Minibinder variants against a Dictyostelium MATH domain

The surface covered by the binder was made of two stretches of the target, distant in sequence, each running from a short helix into a loop. The target was the MATH domain of the TNF receptor-associated factor family protein DDB_G0285149 from Dictyostelium discoideum, and the binder was a helical miniprotein of 94 residues.

Target sequence: KYSNQWVIENWMQKVIDIPNDEVTSTKRVSCPMFYFNSRKYNVSCFPNGFTPANKDYISLYLHLHEASPNINIKFSFEIVNSDPTKSIKKEKNSYFQNDKGIGWEKFAECKTINTLGEGFVVGNKLTIKFEI

Starting binder: SGLKVILKYLRKLVRAIAKGEPVEGVAKKLVGAVFKYSSNDGEKKLALLVLKSVKKGNREELLKYLNFLMILVIEKAPKYPEDVEEDIRLWGMV

In silico complex, binder last:
């Protein structure tokens, strides 16, 4: 079992830098690569959604960097709130067949996360906890 | 300080929005203050987006970008001053 947290610095700049636009993917923010059980992972965040259809949502994906892993992975993401009862946590068990990221296109609403005083964005940072 | 001037116009804008008063003049003064006193490119970009939203008459965009700008500016405010608490309270009124 692996757990860690990812503090995304300068969060509002990432929200406003690149529009969620046109084609296949928008601006992503990625945590550093890490190893668990000899497998290489990272997490990616799309502050304005993975595709234009998701522009009002934050997308989160787990990447397993293997061409043909063929393994079921139970994992969770949590966008941390200063009030722990308001944190947004989602969990799923997914079959990873390739190196394509798996997660949630619509993990949380942008408006919910990016509102002053709501407790998610603190000090211009967003904190994402993840477990595998 | 320059931060206090920026906060002054942010508060004026929030109050004008809450009261349904004209906002373009205050938005222009906010942009002027941000460009004069801020070294933060994100704040400058957001101030321009706020003004653009005002000129378009797009309230949803205005509130969104103003909210983002306040997050950045309040981060720099001194801890525990009543100004920060007042800013959050005024925003909740909008």
């Amino acid at each position: 079992k692996y757990s860690n947290q990812w503090v995304i610095e300068n969060w509002m700049q990432k929200v406003i830098d690149i529009p969620n636009d046109e084609v296949t993917s928008t601006k992503r923010v990625s945590c550093p690569m890490f190893y668990f059980n000899s497998r290489k992972y990272n997490v990616s965040c799309f502050p304005n959604g993975f595709t234009p259809a998701n522009k009002d949502y934050i997308s989160l994906y787990l990447h397993l960097h293997e061409a043909s892993p063929n393994i079921n992975i139970k994992f969770s993401f949590e966008i941390v709130n200063s009030d722990p009862t308001k944190s947004i946590k989602k969990e799923k068990n997914s079959y990873f067949q390739n190196d394509k990221g798996i997660g949630w296109e619509k993990f949380a609403e942008c408006k919910t996360i990016n509102t002053l005083g709501e407790g998610f964005v603190v000090g211009n940072k967003l904190t994402i906890k993840f477990e595998i | 300080s320059g931060l206090k001037v920026i906060l002054k116009y942010l508060r004026k804008l929030v109050r004008a929005i809450a009261k349904g008063e004209p906002v373009e003049g205050v938005a222009k003064k906010l942009v002027g203050a941000v460009f004069k006193y801020s070294s933060n490119d994100g704040e400058k970009k957001l101030a321009l987006l706020v003004l653009k939203s005002v000129k378009k008459g797009n309230r949803e965009e205005l509130l969104k970008y103003l909210n983002f700008l306040m997050i950045l500016v309040i981060e720099k405010a001194p801890k525990y001053p009543e100004d920060v608490e007042e800013d959050i309270r005024l925003w909740g009124m909008v």

All structures and binding outcomes here are computational estimates, and none was measured.

At the start, binder helix 4 supplied most of the interface. Its N67 hydrogen-bonded to the backbone of target N114 and L116, while F68, I71 and L72 gathered around target M12, and E75 lay against target G123. Binder M70, I71 and I74, joined by W91 of helix 5, surrounded target L116. From helix 3, K45 and L46 touched target I16. Each step below was made on the parent, meaning the best design up to that point, and compared with it.

Step 1, I71W, made the binder far less likely to bind, by the model. The isoleucine had rested against target M12 and L116. Tryptophan kept both, reached target V121 and hydrogen-bonded to the backbone of N114, but the binder shifted, and its N67 and F68 lost their packing against target T115 and N114, respectively. The indole was probably too bulky to fit without displacing its neighbours.

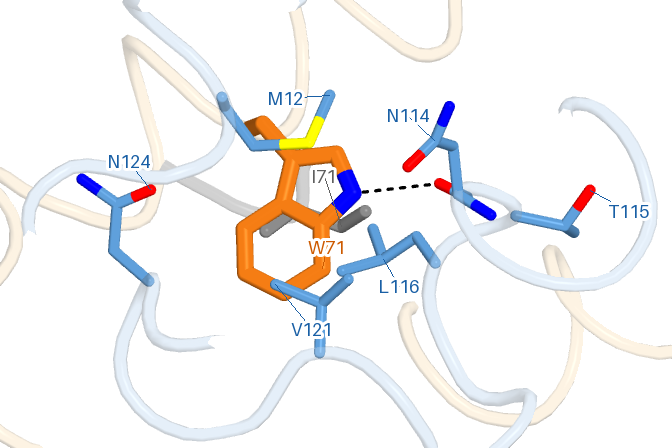
Binder mutation I71W, with the old side chain in gray, the new one in orange and target residues including M12, N114, L116 and V121 in blue. Dashes in these pictures mark polar contacts in a single prediction; the description keeps to bonds found in a majority of the models.

Step 2 tried I71Y, which the model rated less likely to bind. Tyrosine also kept target M12 and L116, and it added packing and a backbone hydrogen bond at V121. Meanwhile binder F68 lost target N114, and binder L72 lost M12. Here too, an aromatic ring seemed to make its own contacts at the expense of the surrounding helix.

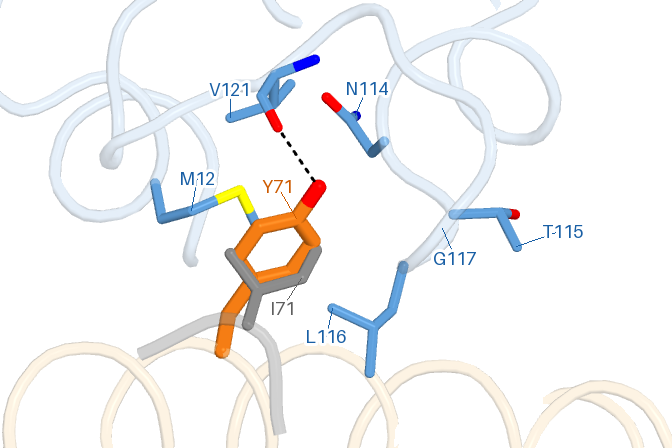
I71Y among target residues including M12, L116 and V121.

Step 3 combined E75N and W91F, and predicted binding became less likely. Asparagine kept the contact with target G123 and added N124, but phenylalanine had no steady hold on target L116, where the tryptophan had rested. Uncovering part of that leucine may have cost something, although the two mutations were not separated.

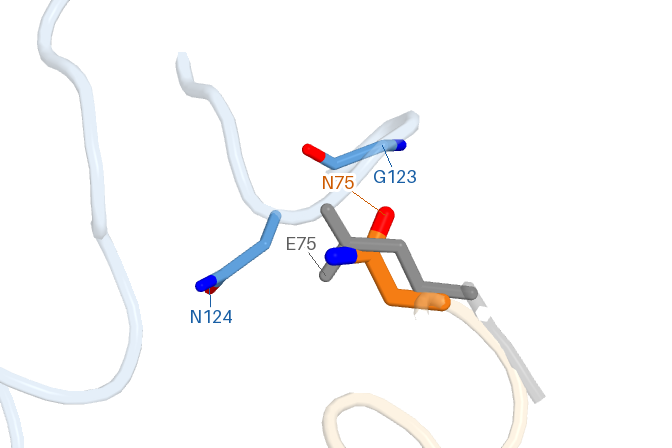
E75N beside target G123 and N124.

Step 4 introduced F68A, L72M and E75A along helix 4. The result was far more likely to bind, by the model, and became the parent. The phenylalanine had spread over target M12, V15, I16 and N114, whereas alanine touched only I16. Methionine kept target M12 and exchanged N124 for Q13, A75 stayed against target G123, and binder I71 picked up N124. Removing a large ring and a charge may have let the helix settle more comfortably, but no single mutation could be credited.

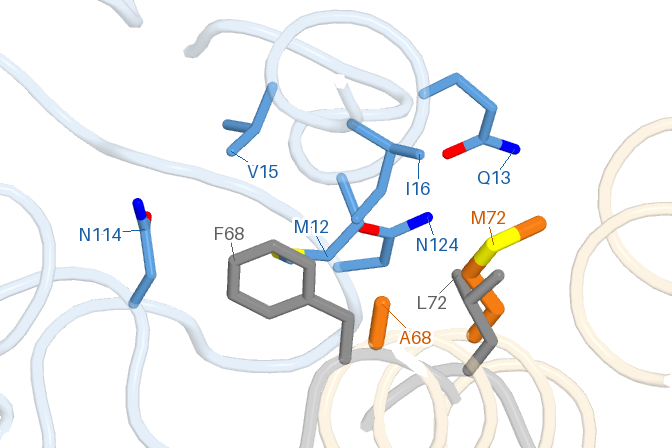
L72M and F68A, with target residues including M12, Q13, I16 and N114.

In step 5, N40H, Y65R and W91F together lowered the modelled likelihood of binding. Histidine turned a glancing contact with target Q13 into packing, position 65 had no steady partner before or after, and phenylalanine this time stayed on target L116. Binder K45 even gained a salt bridge to target D21. The contacts did not explain the decline.

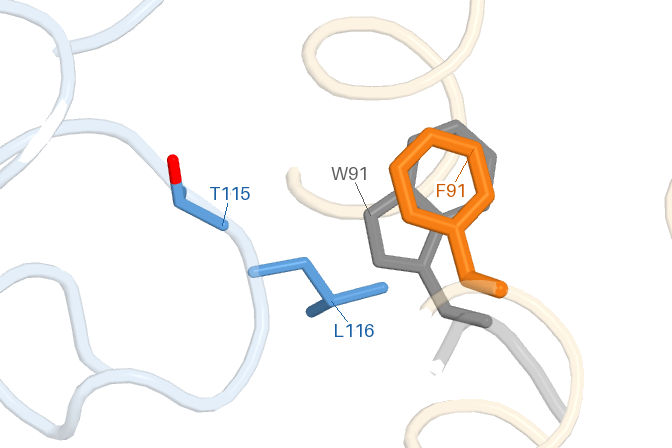
W91F next to target T115 and L116.

Step 6 made L49I, N67S and I71V, giving a design far less likely to bind according to the model. Position 49 still touched target P19. Serine, shorter than asparagine, lost the hydrogen bonds to the backbone of target N114 and L116, and valine kept target M12 and N124 but gave up L116 and V121. Binder I88 and W91 also came away from target G117 and L116, respectively. The loosened grip on this loop was the probable cause, with the share of each mutation unknown.

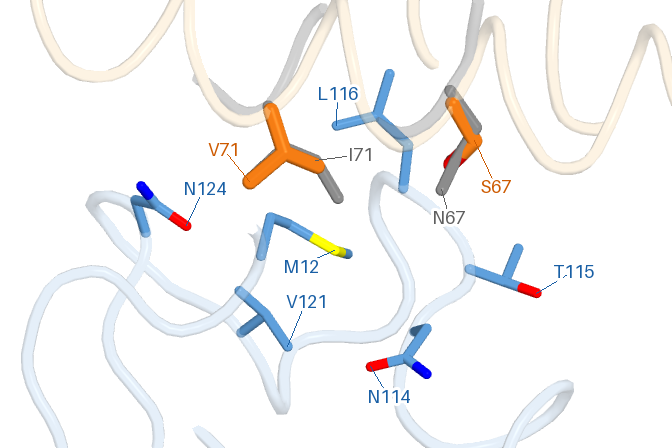
I71V and N67S, with target residues including M12, N114, L116 and V121.

Step 7, A68V, left the predicted chance of binding about the same. Valine added target M12 to the existing I16 contact, and binder K45 formed a salt bridge and a backbone hydrogen bond with target E22. There appeared to be room for a slightly larger side chain but no benefit from it, so the parent kept alanine.

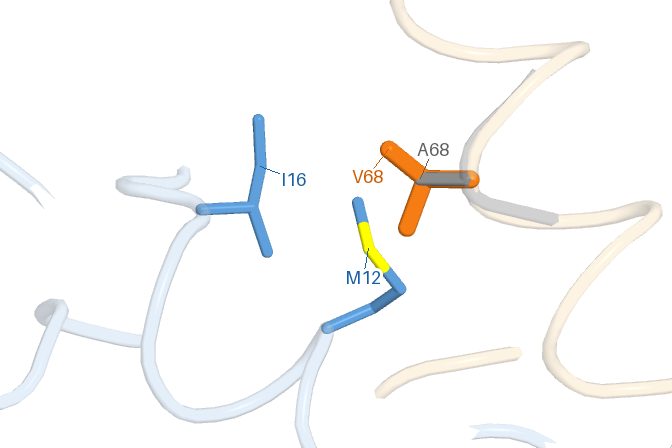
A68V near target M12 and I16.

Step 8 was L49Q, in helix 3. By the model it was slightly more likely to bind, and it was carried forward. Leucine had touched target P19, while glutamine lay against I18, and binder K45 gained a salt bridge with target D21 and packing against V23. A polar side chain may have suited the edge of this partly acidic loop and helped the nearby lysine to engage it.

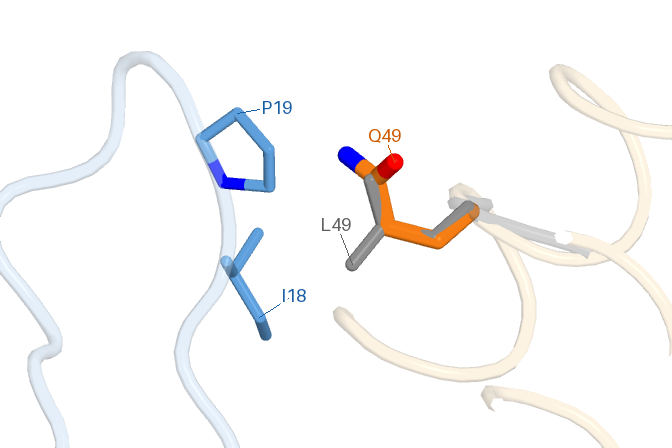
L49Q alongside target I18 and P19.

With N67Y in step 9, the design was computed to be far less likely to bind. Position 67 still hydrogen-bonded to the backbone of target N114 and L116, and now packed against N114, T115 and L116. Across the interface, however, binder K45 lost target D21 and V23. The ring may have been accommodated at the expense of helix 3; keeping the hydrogen bonds was evidently not enough.

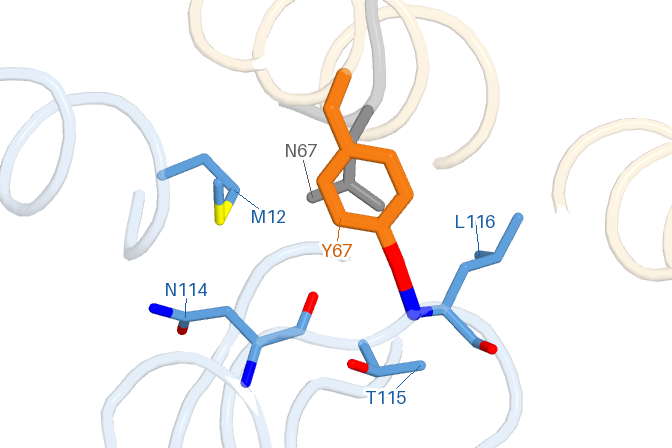
N67Y with target M12, N114, T115 and L116.

Step 10 brought V50I, D83E and I88K, and the model found binding about as likely as before. Positions 50 and 83 had no steady contact with the target in either form. Lysine lay against target L116 and G117 as isoleucine had, presumably using the hydrocarbon part of its side chain. Binder K45 gained a salt bridge to target E22 but lost packing on I18 and D21. None of the three was kept.

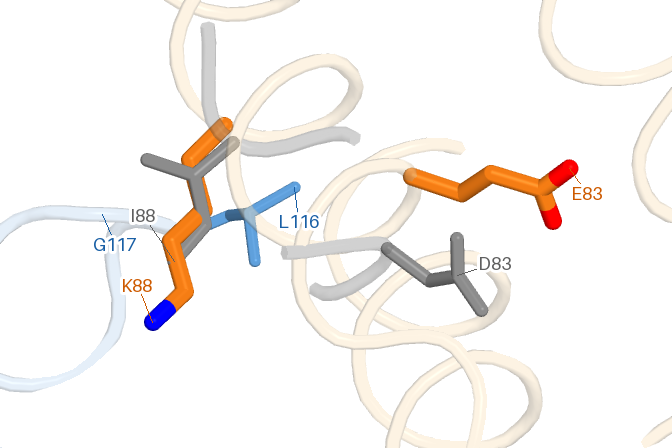
I88K and D83E, shown with target L116 and G117.

Step 11 paired G42F with E61K. This design was more likely to bind, by the model, and became the parent. Glycine had made no steady contact, whereas phenylalanine reached from helix 3 onto target M12, Q13, I16, I18 and V23, a mostly hydrophobic patch. Position 61 stayed clear of the target, and a few contacts were lost, including the salt bridge from binder K45 to target D21. Covering the patch was the likelier source of the gain, although G42F was not tested alone.

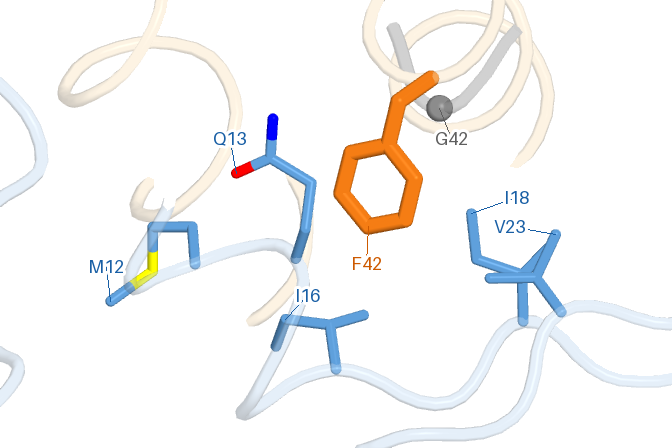
G42F with target M12, Q13, I16, I18 and V23.

In step 12, Y65R, M70Y and A75Q made predicted binding far less likely. Binder Y65 had by now come to rest on target I16, and arginine traded that for a salt bridge with E22. Tyrosine at 70 remained on target L116, and glutamine at 75 added a hydrogen bond to the backbone of target N124. Binder F42 lost target V23, and I71 lost target V121 and N124. The new polar contacts, which must compete with water, apparently did not repay the lost packing.

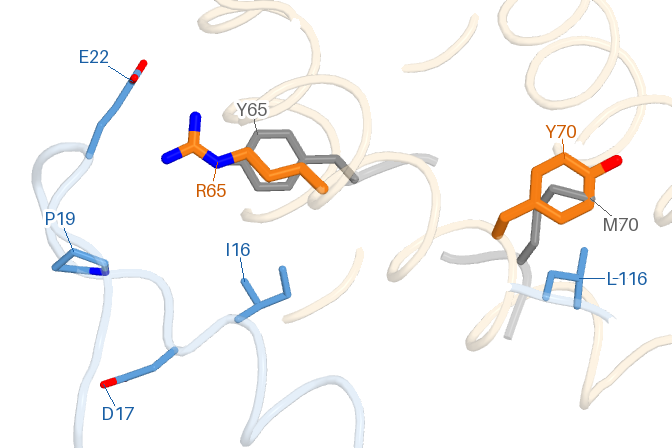
Y65R and M70Y, with target residues including I16, E22 and L116.

Step 13, D87I, was slightly more likely to bind in the model and was kept. The aspartate in helix 5 had no steady target contact, and isoleucine only grazed target L116. The small gain may have come from removing a charge beside the hydrophobic cluster around that leucine.

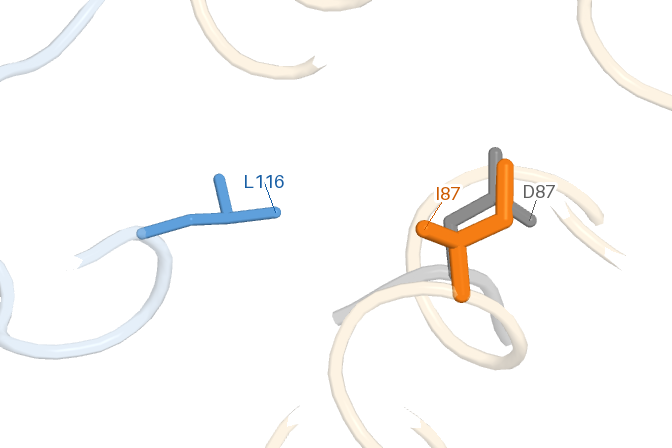
D87I near target L116.

Step 14 tested W91R, and the modelled likelihood of binding hardly moved. Arginine lay against target L116 as tryptophan had, suggesting that its long aliphatic stem could stand in for the ring. The parent retained tryptophan.

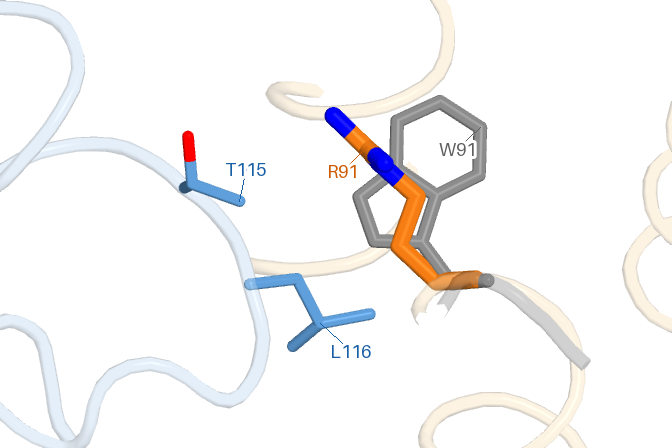
W91R beside target T115 and L116.

K52T and I87W, in step 15, left the binder less likely to bind, by the model. Position 52 had no steady target contact either way. Tryptophan lost the isoleucine's light touch on target L116, and neighbouring binder I88 moved from target L116 to G117. The large ring may have disturbed the seating of helix 5, though an effect of K52T could not be excluded.

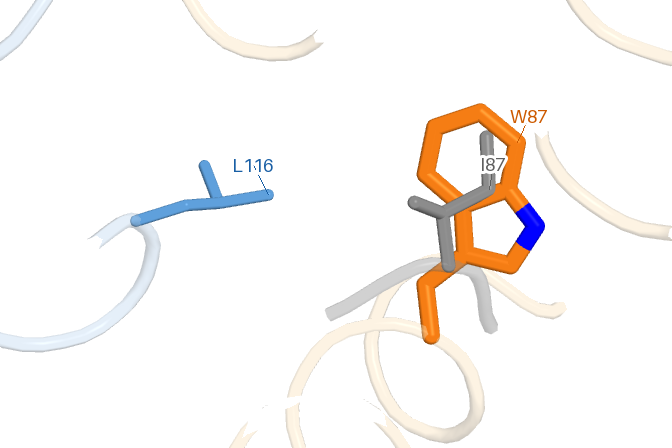
I87W shown with target L116.

Step 16 made P78E and M93K, with no appreciable change in the predicted chance of binding. Neither position engaged the target before or after. Elsewhere, binder F42 exchanged target I16 and V23 for T24, binder K45 lost V23 and binder L46 gained I18, changes that seemed to balance out. The parent stood.

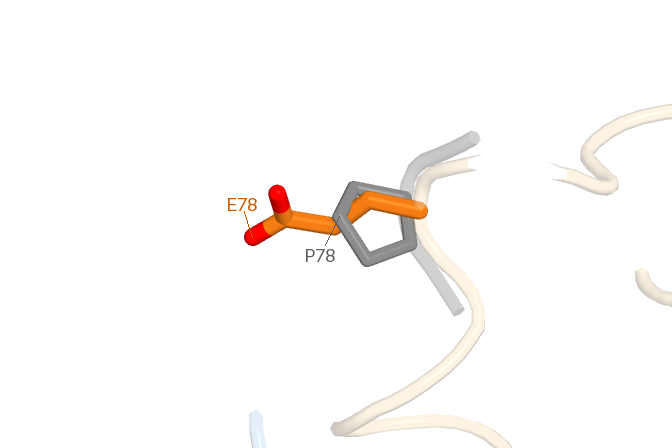
P78E, with no target residue close enough to be drawn.

Step 17 combined K64I and W91V, and the design was about as likely to bind as the parent, by the model. Packing gave way to a faint touch at both places, against target I16 for position 64 and target L116 for position 91. This suggested that both contacts were peripheral, and neither mutation was adopted.

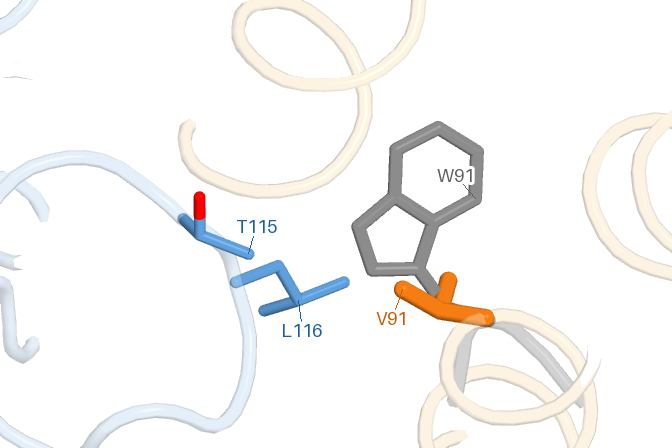
W91V alongside target T115 and L116.

The best design overall was therefore that of step 13, carrying G42F, L49Q, E61K, F68A, L72M, E75A and D87I. It was predicted to be far more likely to bind than the start, and its interface was modelled with confidence.

Final binder: SGLKVILKYLRKLVRAIAKGEPVEGVAKKLVGAVFKYSSNDFEKKLALQVLKSVKKGNREKLLKYLNALMIMVIAKAPKYPEDVEEIIRLWGMV

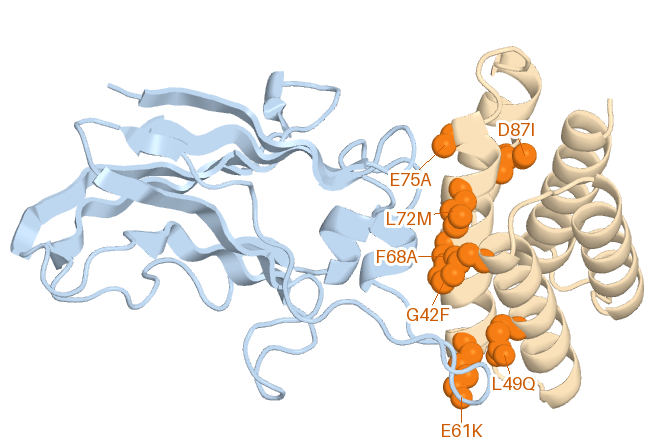
The whole final complex, with the target in pale blue, the binder in pale orange and the side chains that differ from the start as orange spheres.

For this target, the predictions favored hydrophobic cover over two areas, one around M12, I16 and I18 and the other around L116, with binder helix 4 spanning them. On that helix they preferred asparagine at 67, hydrogen-bonded to the target backbone, and isoleucine at 71, touching both M12 and L116. Aromatic replacements at either position fared worse, as did the variant that shortened both. The favored surroundings were alanine or valine at 68, methionine at 70 and 72, and alanine at 75, though the last three positions were varied only in combinations.

On the binder's flanks, the predictions favored phenylalanine at 42, tested alongside E61K, and leaned slightly toward glutamine at 49 and isoleucine at 87. Positions 64, 88 and 91 appeared more tolerant, although both combinations containing W91F fell behind. The changes to avoid, by the model, were added bulk in the middle of helix 4 and new hydrogen bonds or salt bridges that came at the cost of existing packing.